The binder covered a mostly helical face of a DUF892 family protein from Geobacteraceae, a surface where aromatic and aliphatic side chains lay among charged ones. It was a 63-residue minibinder with three helices. All structures and outcomes here were computed by structure prediction, and none was measured.

Target sequence: MANKPIAIYLNDHLAGSVTALQILDSLLKRQTGTTLERALAELRSEIADDRRELEILMARLHIPESSTRKTAAWFSEKLYELKAQVDDPSGQLFLLEALDTLSIGIEGKALLWKALDAAAKSVHALQGMEYDYLIQRAAAQRNLVEKMRLRAARSALANGT

Starting binder: MGFFLKFFIFFILSKLSSQFDGGSSALVRMLKRELREREDDDDEDGEALKSFIRELIRIVESS

Computed backbone of the complex, before any changes:
Amino acid sequence: MANKPIAIYLNDHLAGSVTALQILDSLLKRQTGTTLERALAELRSEIADDRRELEILMARLHIPESSTRKTAAWFSEKLYELKAQVDDPSGQLFLLEALDTLSIGIEGKALLWKALDAAAKSVHALQGMEYDYLIQRAAAQRNLVEKMRLRAARSALANGT
Amino acid sequence: MGFFLKFFIFFILSKLSSQFDGGSSALVRMLKRELREREDDDDEDGEALKSFIRELIRIVESS
Repeated sequence: MANKPIAIYLNDHLAGSVTALQILDSLLKRQTGTTLERALAELRSEIADDRRELEILMARLHIPESSTRKTAAWFSEKLYELKAQVDDPSGQLFLLEALDTLSIGIEGKALLWKALDAAAKSVHALQGMEYDYLIQRAAAQRNLVEKMRLRAARSALANGT
Repeated sequence: MGFFLKFFIFFILSKLSSQFDGGSSALVRMLKRELREREDDDDEDGEALKSFIRELIRIVESS
């Protein structure tokens, strides 16, 4: 059961979503009181909703969730430790790199929804999810991340010596 | 572990590697230290994490 391609694929993306939420928790701690706080909180809420949609689908398919929580926590811890080792007093390089990672993860989620939508043509159990809406939501999430990412890039990569 | 997760992790390790003076050797030493710290972590989640770290070490050492 756990070795079937769909179980591997869905669990890979679930692990990605757990990791994305831990990155967002780290960013929210650092951005409390800033102009980015509301956008990051809204993004976190939407990504958590998307993870729940994936979990509901996996339960409907009788696919058990893999043991990924310690791996996601470990990864988040290592990402957090990056900034302790870098001369980044404003935190803008860490913000930029965390948003890089998040942008890649959100695109991976869009690819997940598109793949499931395609497979739903011949796999009845994948039907009934609103893939077009989920794809559009992922695109909007990535656009929001891109705006914050480029803002962080302008601060982190210019005249900071 | 599927291709997407491996690629995502490999991209992140590339960023982490740039933070270590000494490059991939320092990264391997850090990964081995992480594995030793979790030697007694025997539940299903802990075994999965240790297996993941071992795979990362293999990838970095083979590059």

Each step changed the binder and was compared with the baseline, the best design up to that point.

The first step was E34D, in helix 2. Binder Glu34 had a hydrogen bond to target Trp74 and a salt bridge to Lys78, and lay near the like-charged Glu81. With E34D, the binder was predicted to bind more tightly, and this became the baseline. Asp34 kept both bonds, while binder Gln19 gained a hydrogen bond to target Glu97. The shorter side chain may have held the same partners with less flexibility to give up.

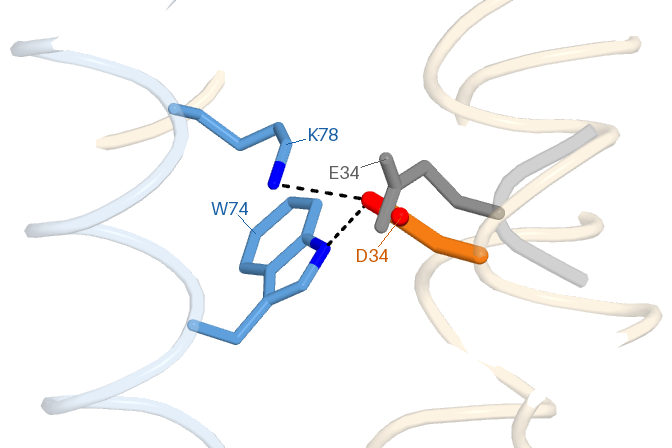
E34D beside target Trp74 and Lys78, with the old side chain gray, the new one orange and the target's residues blue. Throughout, dashed lines are the polar contacts of just the one model drawn; the description keeps to bonds found in a majority of the models.

L16F enlarged a helix 1 leucine that rested against target Leu79 and Leu82. The prediction placed L16F above the baseline, and it was carried forward. The ring kept both contacts and reached target Phe94 and Glu97, probably filling hydrophobic space left open in this design.

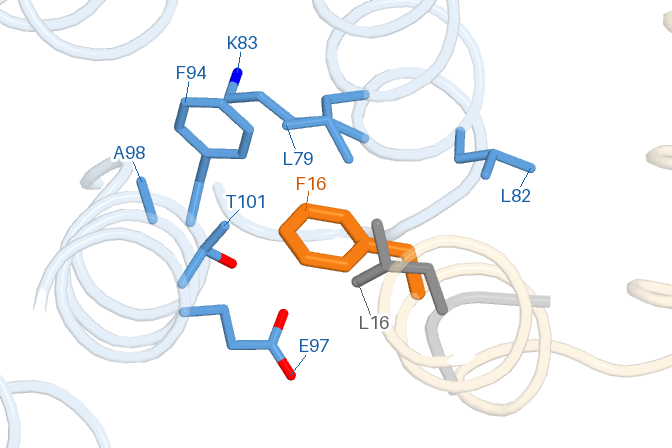
L16F among target Leu79, Leu82, Phe94 and Glu97.

Q19R replaced the helix 1 glutamine that hydrogen-bonded to target Glu97. The variant was expected to bind far less tightly than the baseline and was dropped. Arg19 formed a salt bridge with Glu97 and touched target Val86, but binder Phe16 lost target Leu79 and Phe94. The ion pair apparently did not make up for disturbed packing nearby.

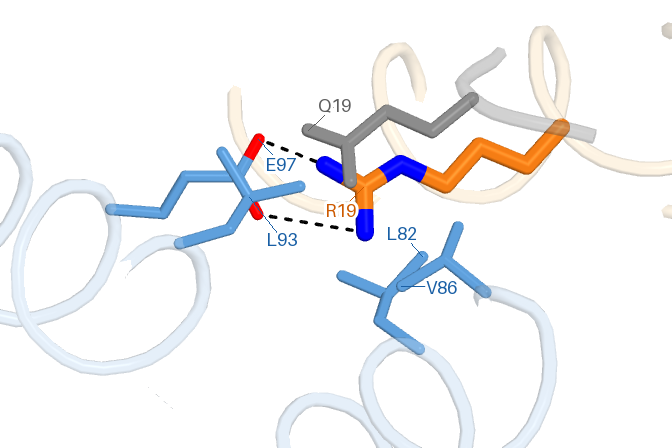
Q19R near target Val86 and Glu97.

K15Q removed the charge from binder Lys15, which formed a salt bridge with target Asp100. The computed verdict was a large loss, so the lysine stayed. Gln15 found no lasting partner, and in this setting nothing seemed to replace the salt bridge.

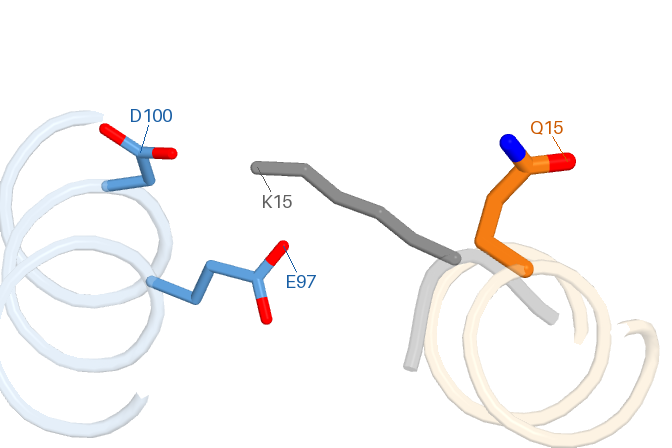
K15Q near target Glu97 and Asp100.

I53L altered a helix 3 residue that lay against target Trp74. Once it was made, the binder was predicted to grip more loosely than the baseline, and it was discarded. Leu53 still touched Trp74, but binder Phe4 and Leu5 lost their backbone hydrogen bonds to target Asp12. The different branching may have subtly changed how the binder sat.

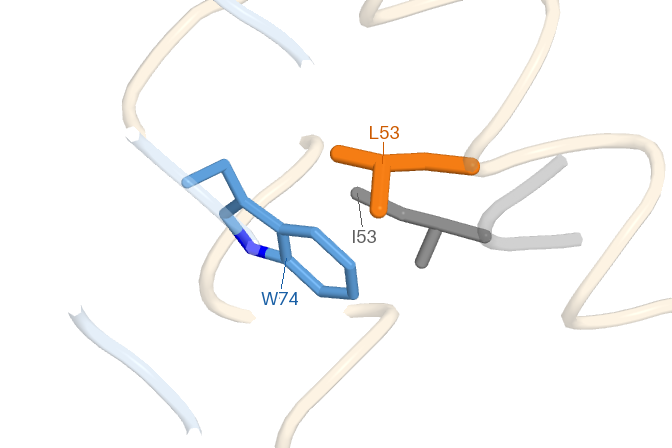
I53L beside target Trp74.

L13H put a polar ring in place of binder Leu13, which touched target Trp74 and Phe75 from helix 1. Modeling suggested a large loss of affinity, and the leucine was retained. His13 made no persistent contact with the target, probably because this greasy patch suited a nonpolar side chain of leucine's shape.

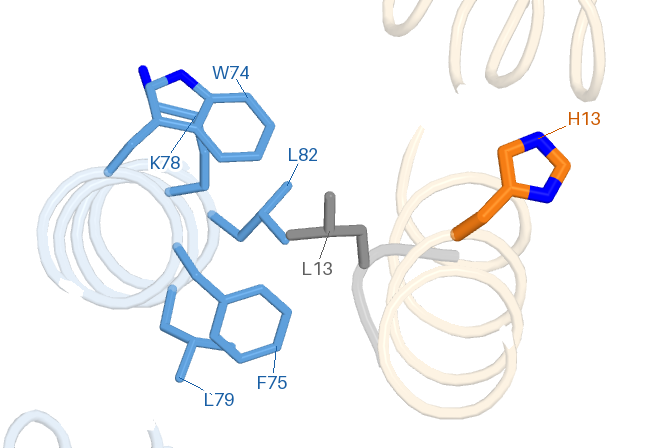
L13H near target Trp74, Phe75 and Lys78.

I12F enlarged the neighboring binder residue, which contacted target Phe75 and Thr101. With I12F, the binder appeared in the model to bind more tightly, making it the new baseline. Phe12 kept those partners and added target Ile23, Leu79, Leu82, Phe94 and Ala98, while binder Phe16 gave up Leu79. The ring seemed to fill a hydrophobic pocket that isoleucine had only begun to enter.

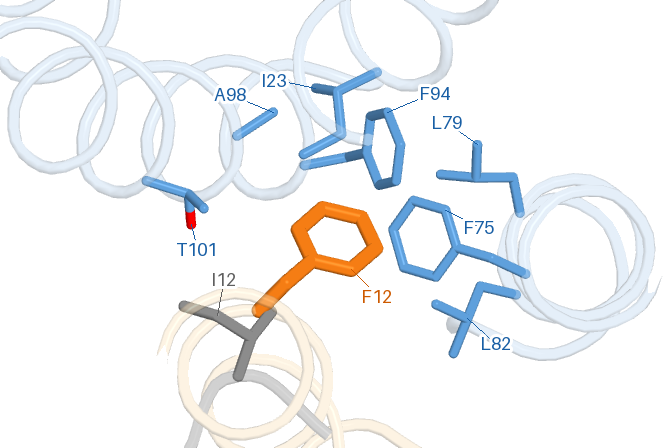
I12F among target Ile23, Phe75, Leu79, Leu82, Phe94, Ala98 and Thr101.

D34E restored the starting residue in place of binder Asp34, still bonded to target Trp74 and Lys78. The prediction put D34E far below the baseline, so aspartate remained. Glu34 made the same bonds, but binder Phe8 lost target Ala20 and Ile23. Both directions of the swap thus favored aspartate, suggesting that side-chain length mattered to the wider fit.

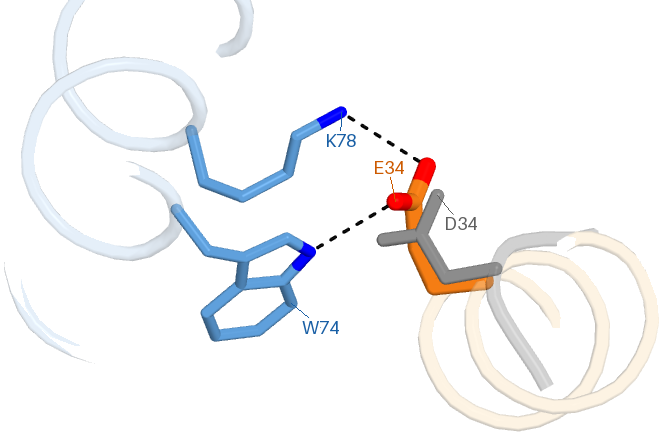
D34E beside target Trp74 and Lys78.

I53V trimmed the binder isoleucine lying against target Trp74. The variant was expected to bind less tightly than the baseline and was not kept. Val53 still touched Trp74 and no other contacts changed, leaving the result unexplained. Together with I53L, it hinted that both the size and the shape of isoleucine mattered.

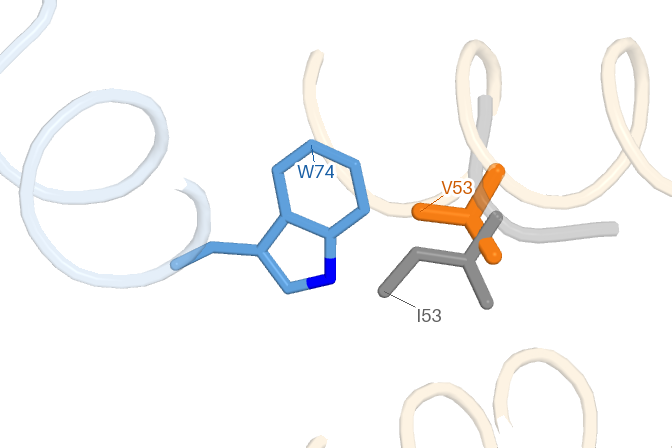
I53V beside target Trp74.

F3P changed the start of helix 1, where the backbone of binder Phe3 hydrogen-bonded to target Asp12. The computed verdict was a gain, and the proline joined the baseline. Pro3, which has no backbone NH to donate, only grazed Asp12, so the contacts did not account for the gain. Proline often suits the first turn of a helix and may have steadied this one.

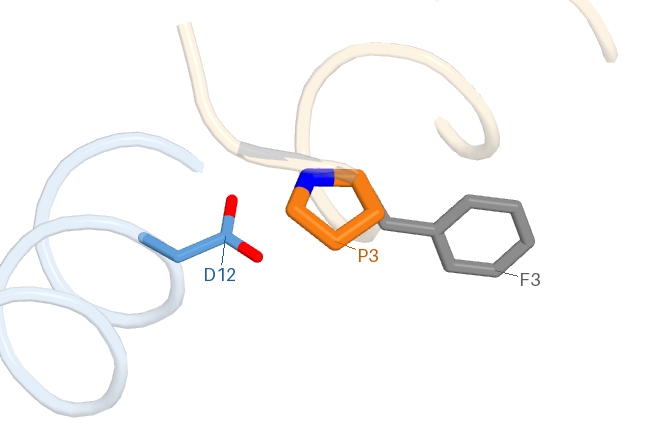
F3P near target Asp12.

The next step combined K15Q/F16L/S17A/E37R. Binder Lys15 touched target Glu97 and paired with Asp100, Phe16 lay against target Leu82 and Phe94, Ser17 had no regular contact, and binder Glu37 sat near the like-charged target Glu77. Once these substitutions were made, the binder was predicted to grip more tightly than the baseline, and all four were carried forward.

Gln15 now hydrogen-bonded to target Asp100 and Thr101, Leu16 kept the phenylalanine's partners, and Ala17 stayed clear of the target. Arg37 replaced a likely repulsion with a salt bridge to Glu77. No single substitution could be credited. K15Q alone had fared badly earlier, so its effect may have depended on its neighbors or been outweighed, and Phe12 may have made a ring at position 16 unnecessary.

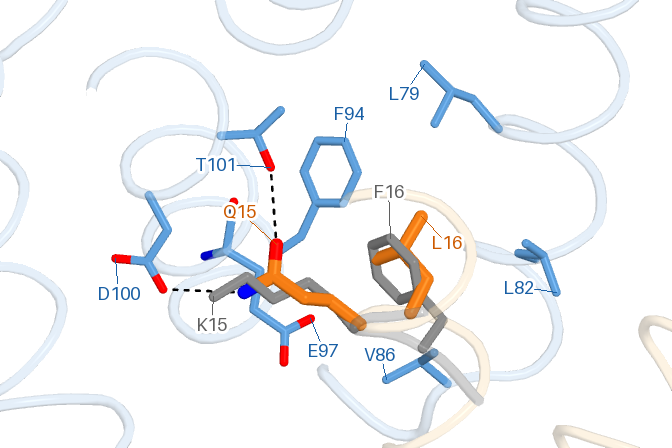
F16L and K15Q near target Leu82, Phe94, Glu97, Asp100 and Thr101.

R38F replaced a helix 2 arginine that only brushed target Lys70 and Trp74. Modeling suggested that the binder retained about the same affinity, and the baseline stood. Phe38 settled against Trp74, but another contact with this already well-covered ring seemed to add little.

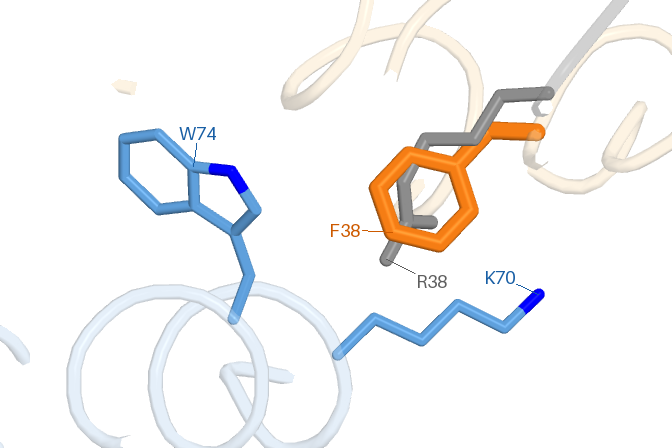
R38F near target Lys70 and Trp74.

Q19R was tried again, now that binder Gln19 touched target Val86 and Leu93 besides hydrogen-bonding to Glu97. With Q19R, the binder was predicted to bind less tightly, and glutamine was kept. Arg19 again paired with Glu97, but binder Gln15 lost its hydrogen bond to target Asp100, and Leu13 lost target Lys78 and Leu82. In both attempts, the longer side chain appeared to unsettle other helix 1 contacts.

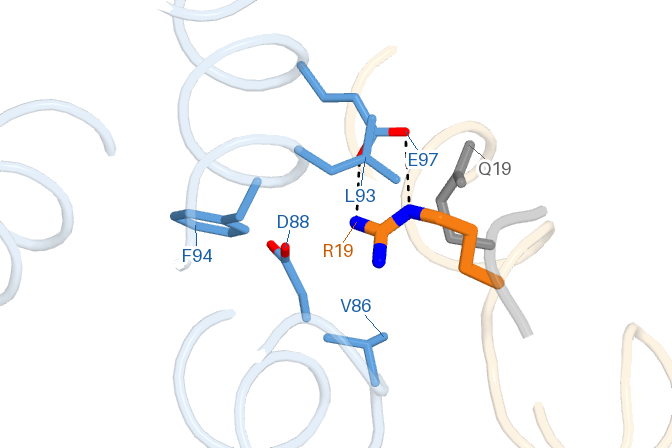
Q19R near target Val86, Leu93 and Glu97.

R29E reversed the charge of a helix 2 residue with no lasting target contact. The prediction placed R29E level with the baseline, which was left unchanged. Glu29 also stayed off the target, probably too far away for its charge to matter.

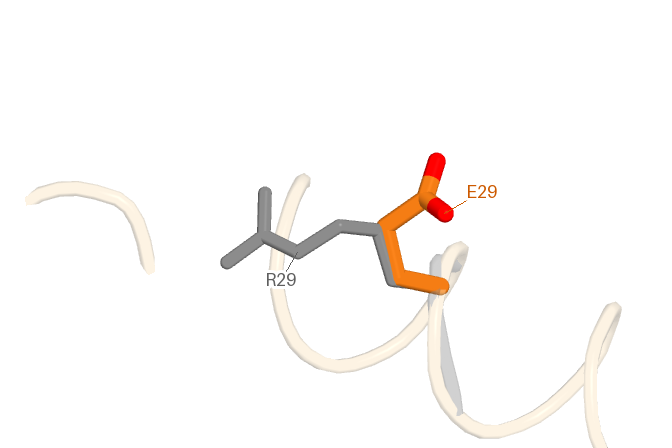
R29E, with no target residue close enough to be drawn.

F8E put an acid in place of binder Phe8, whose ring lay against target Thr19, Ala20, Ile23, Thr101 and Gly105. The variant was expected to bind far less tightly than the baseline and was rejected. Glu8 made only a hydrogen bond to the backbone of Gly105. The mostly small target residues here presumably formed a hollow that suited a ring and offered no counter-charge for a carboxylate.

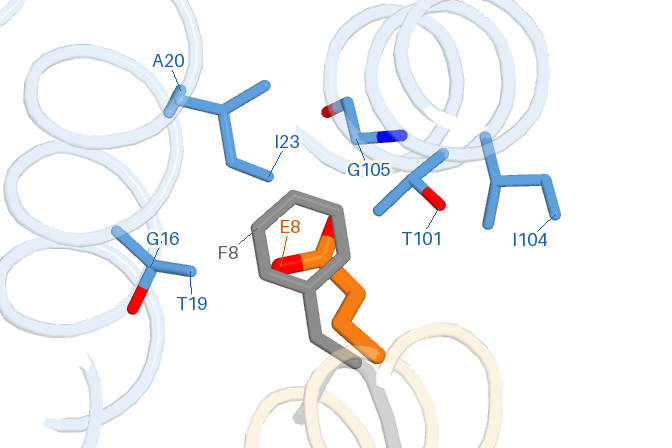
F8E among target Thr19, Ala20, Ile23, Thr101 and Gly105.

S24H changed a helix 2 serine that had no regular contact with the target. The computed verdict was neutral, and the baseline kept its serine. His24 found no partner either, as would be expected away from the interface.

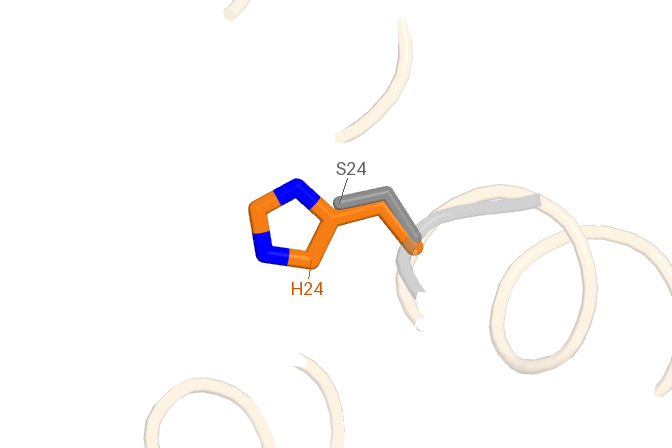
S24H, with no target residue close enough to be drawn.

L13A shortened binder Leu13, which by then touched target Phe75, Lys78 and Leu82. Once it was made, the binder was predicted to grip far more loosely than the baseline, and it was discarded. Ala13 had no stable contact, the binder shifted on the target, and its Phe4 lost target Asp12 and Gly16. Taken with L13H, this suggested that the position needed both bulk and nonpolar character to seat helix 1.

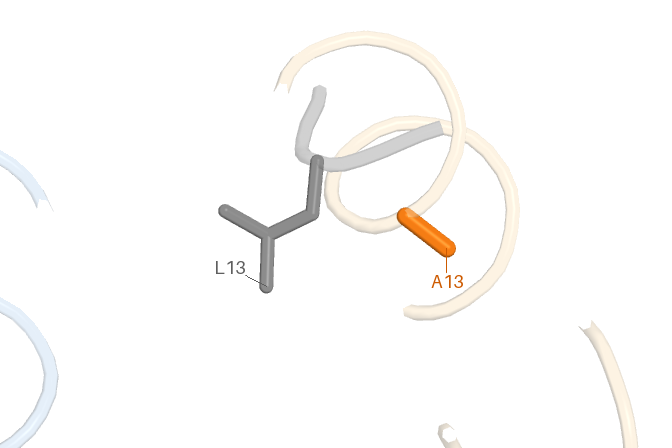
L13A, with the old binder laid onto the new pose and no target residue close enough to be drawn.

The best design was the one produced by the combined step, differing from the start by F3P/I12F/K15Q/S17A/E34D/E37R. It was predicted to bind far better than the starting binder, with a confidently modeled interface.

Final binder: MGPFLKFFIFFFLSQLASQFDGGSSALVRMLKRDLRRREDDDDEDGEALKSFIRELIRIVESS

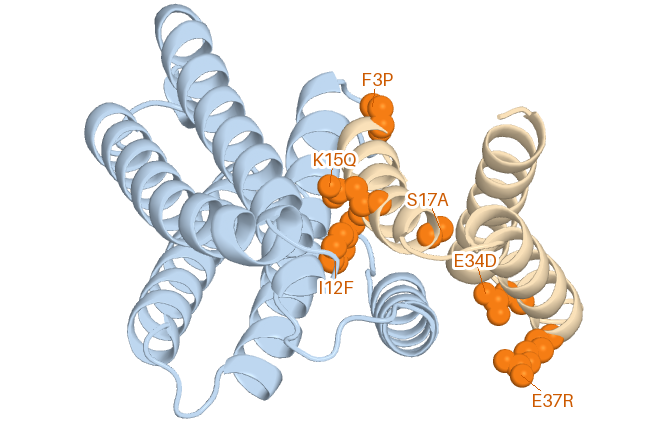
The whole final complex, with the target pale blue, the binder pale orange and the side chains that differ from the start shown as orange spheres.

Overall, the predictions favored a hydrophobic face on binder helix 1. It had an aromatic ring at position 8 over target Ala20 and Gly105, another at 12 in the pocket lined by target Ile23, Phe75, Leu79 and Phe94, and leucine at 13 against target Phe75 and Leu82. Binder position 16 held either leucine or phenylalanine, depending on the design. Proline was preferred at 3, beside the backbone hydrogen bonds from binder Phe4 and Leu5 to target Asp12. Target Trp74 was covered by nonpolar helix 3 residues, with isoleucine preferred at 53.

Around this core, the predictions favored polar side chains of the right reach: aspartate at binder position 34 for target Trp74 and Lys78, and glutamine at 19 for target Glu97. Binder Gln15 facing target Asp100 and Arg37 facing target Glu77 were supported only as part of the combined step. The changes to avoid were an acid at binder position 8, a small or polar residue at 13, arginine at 19, glutamate at 34, leucine or valine at 53, and removing the charge at 15 on its own. The substitutions tried at 24, 29 and 38 made little predicted difference.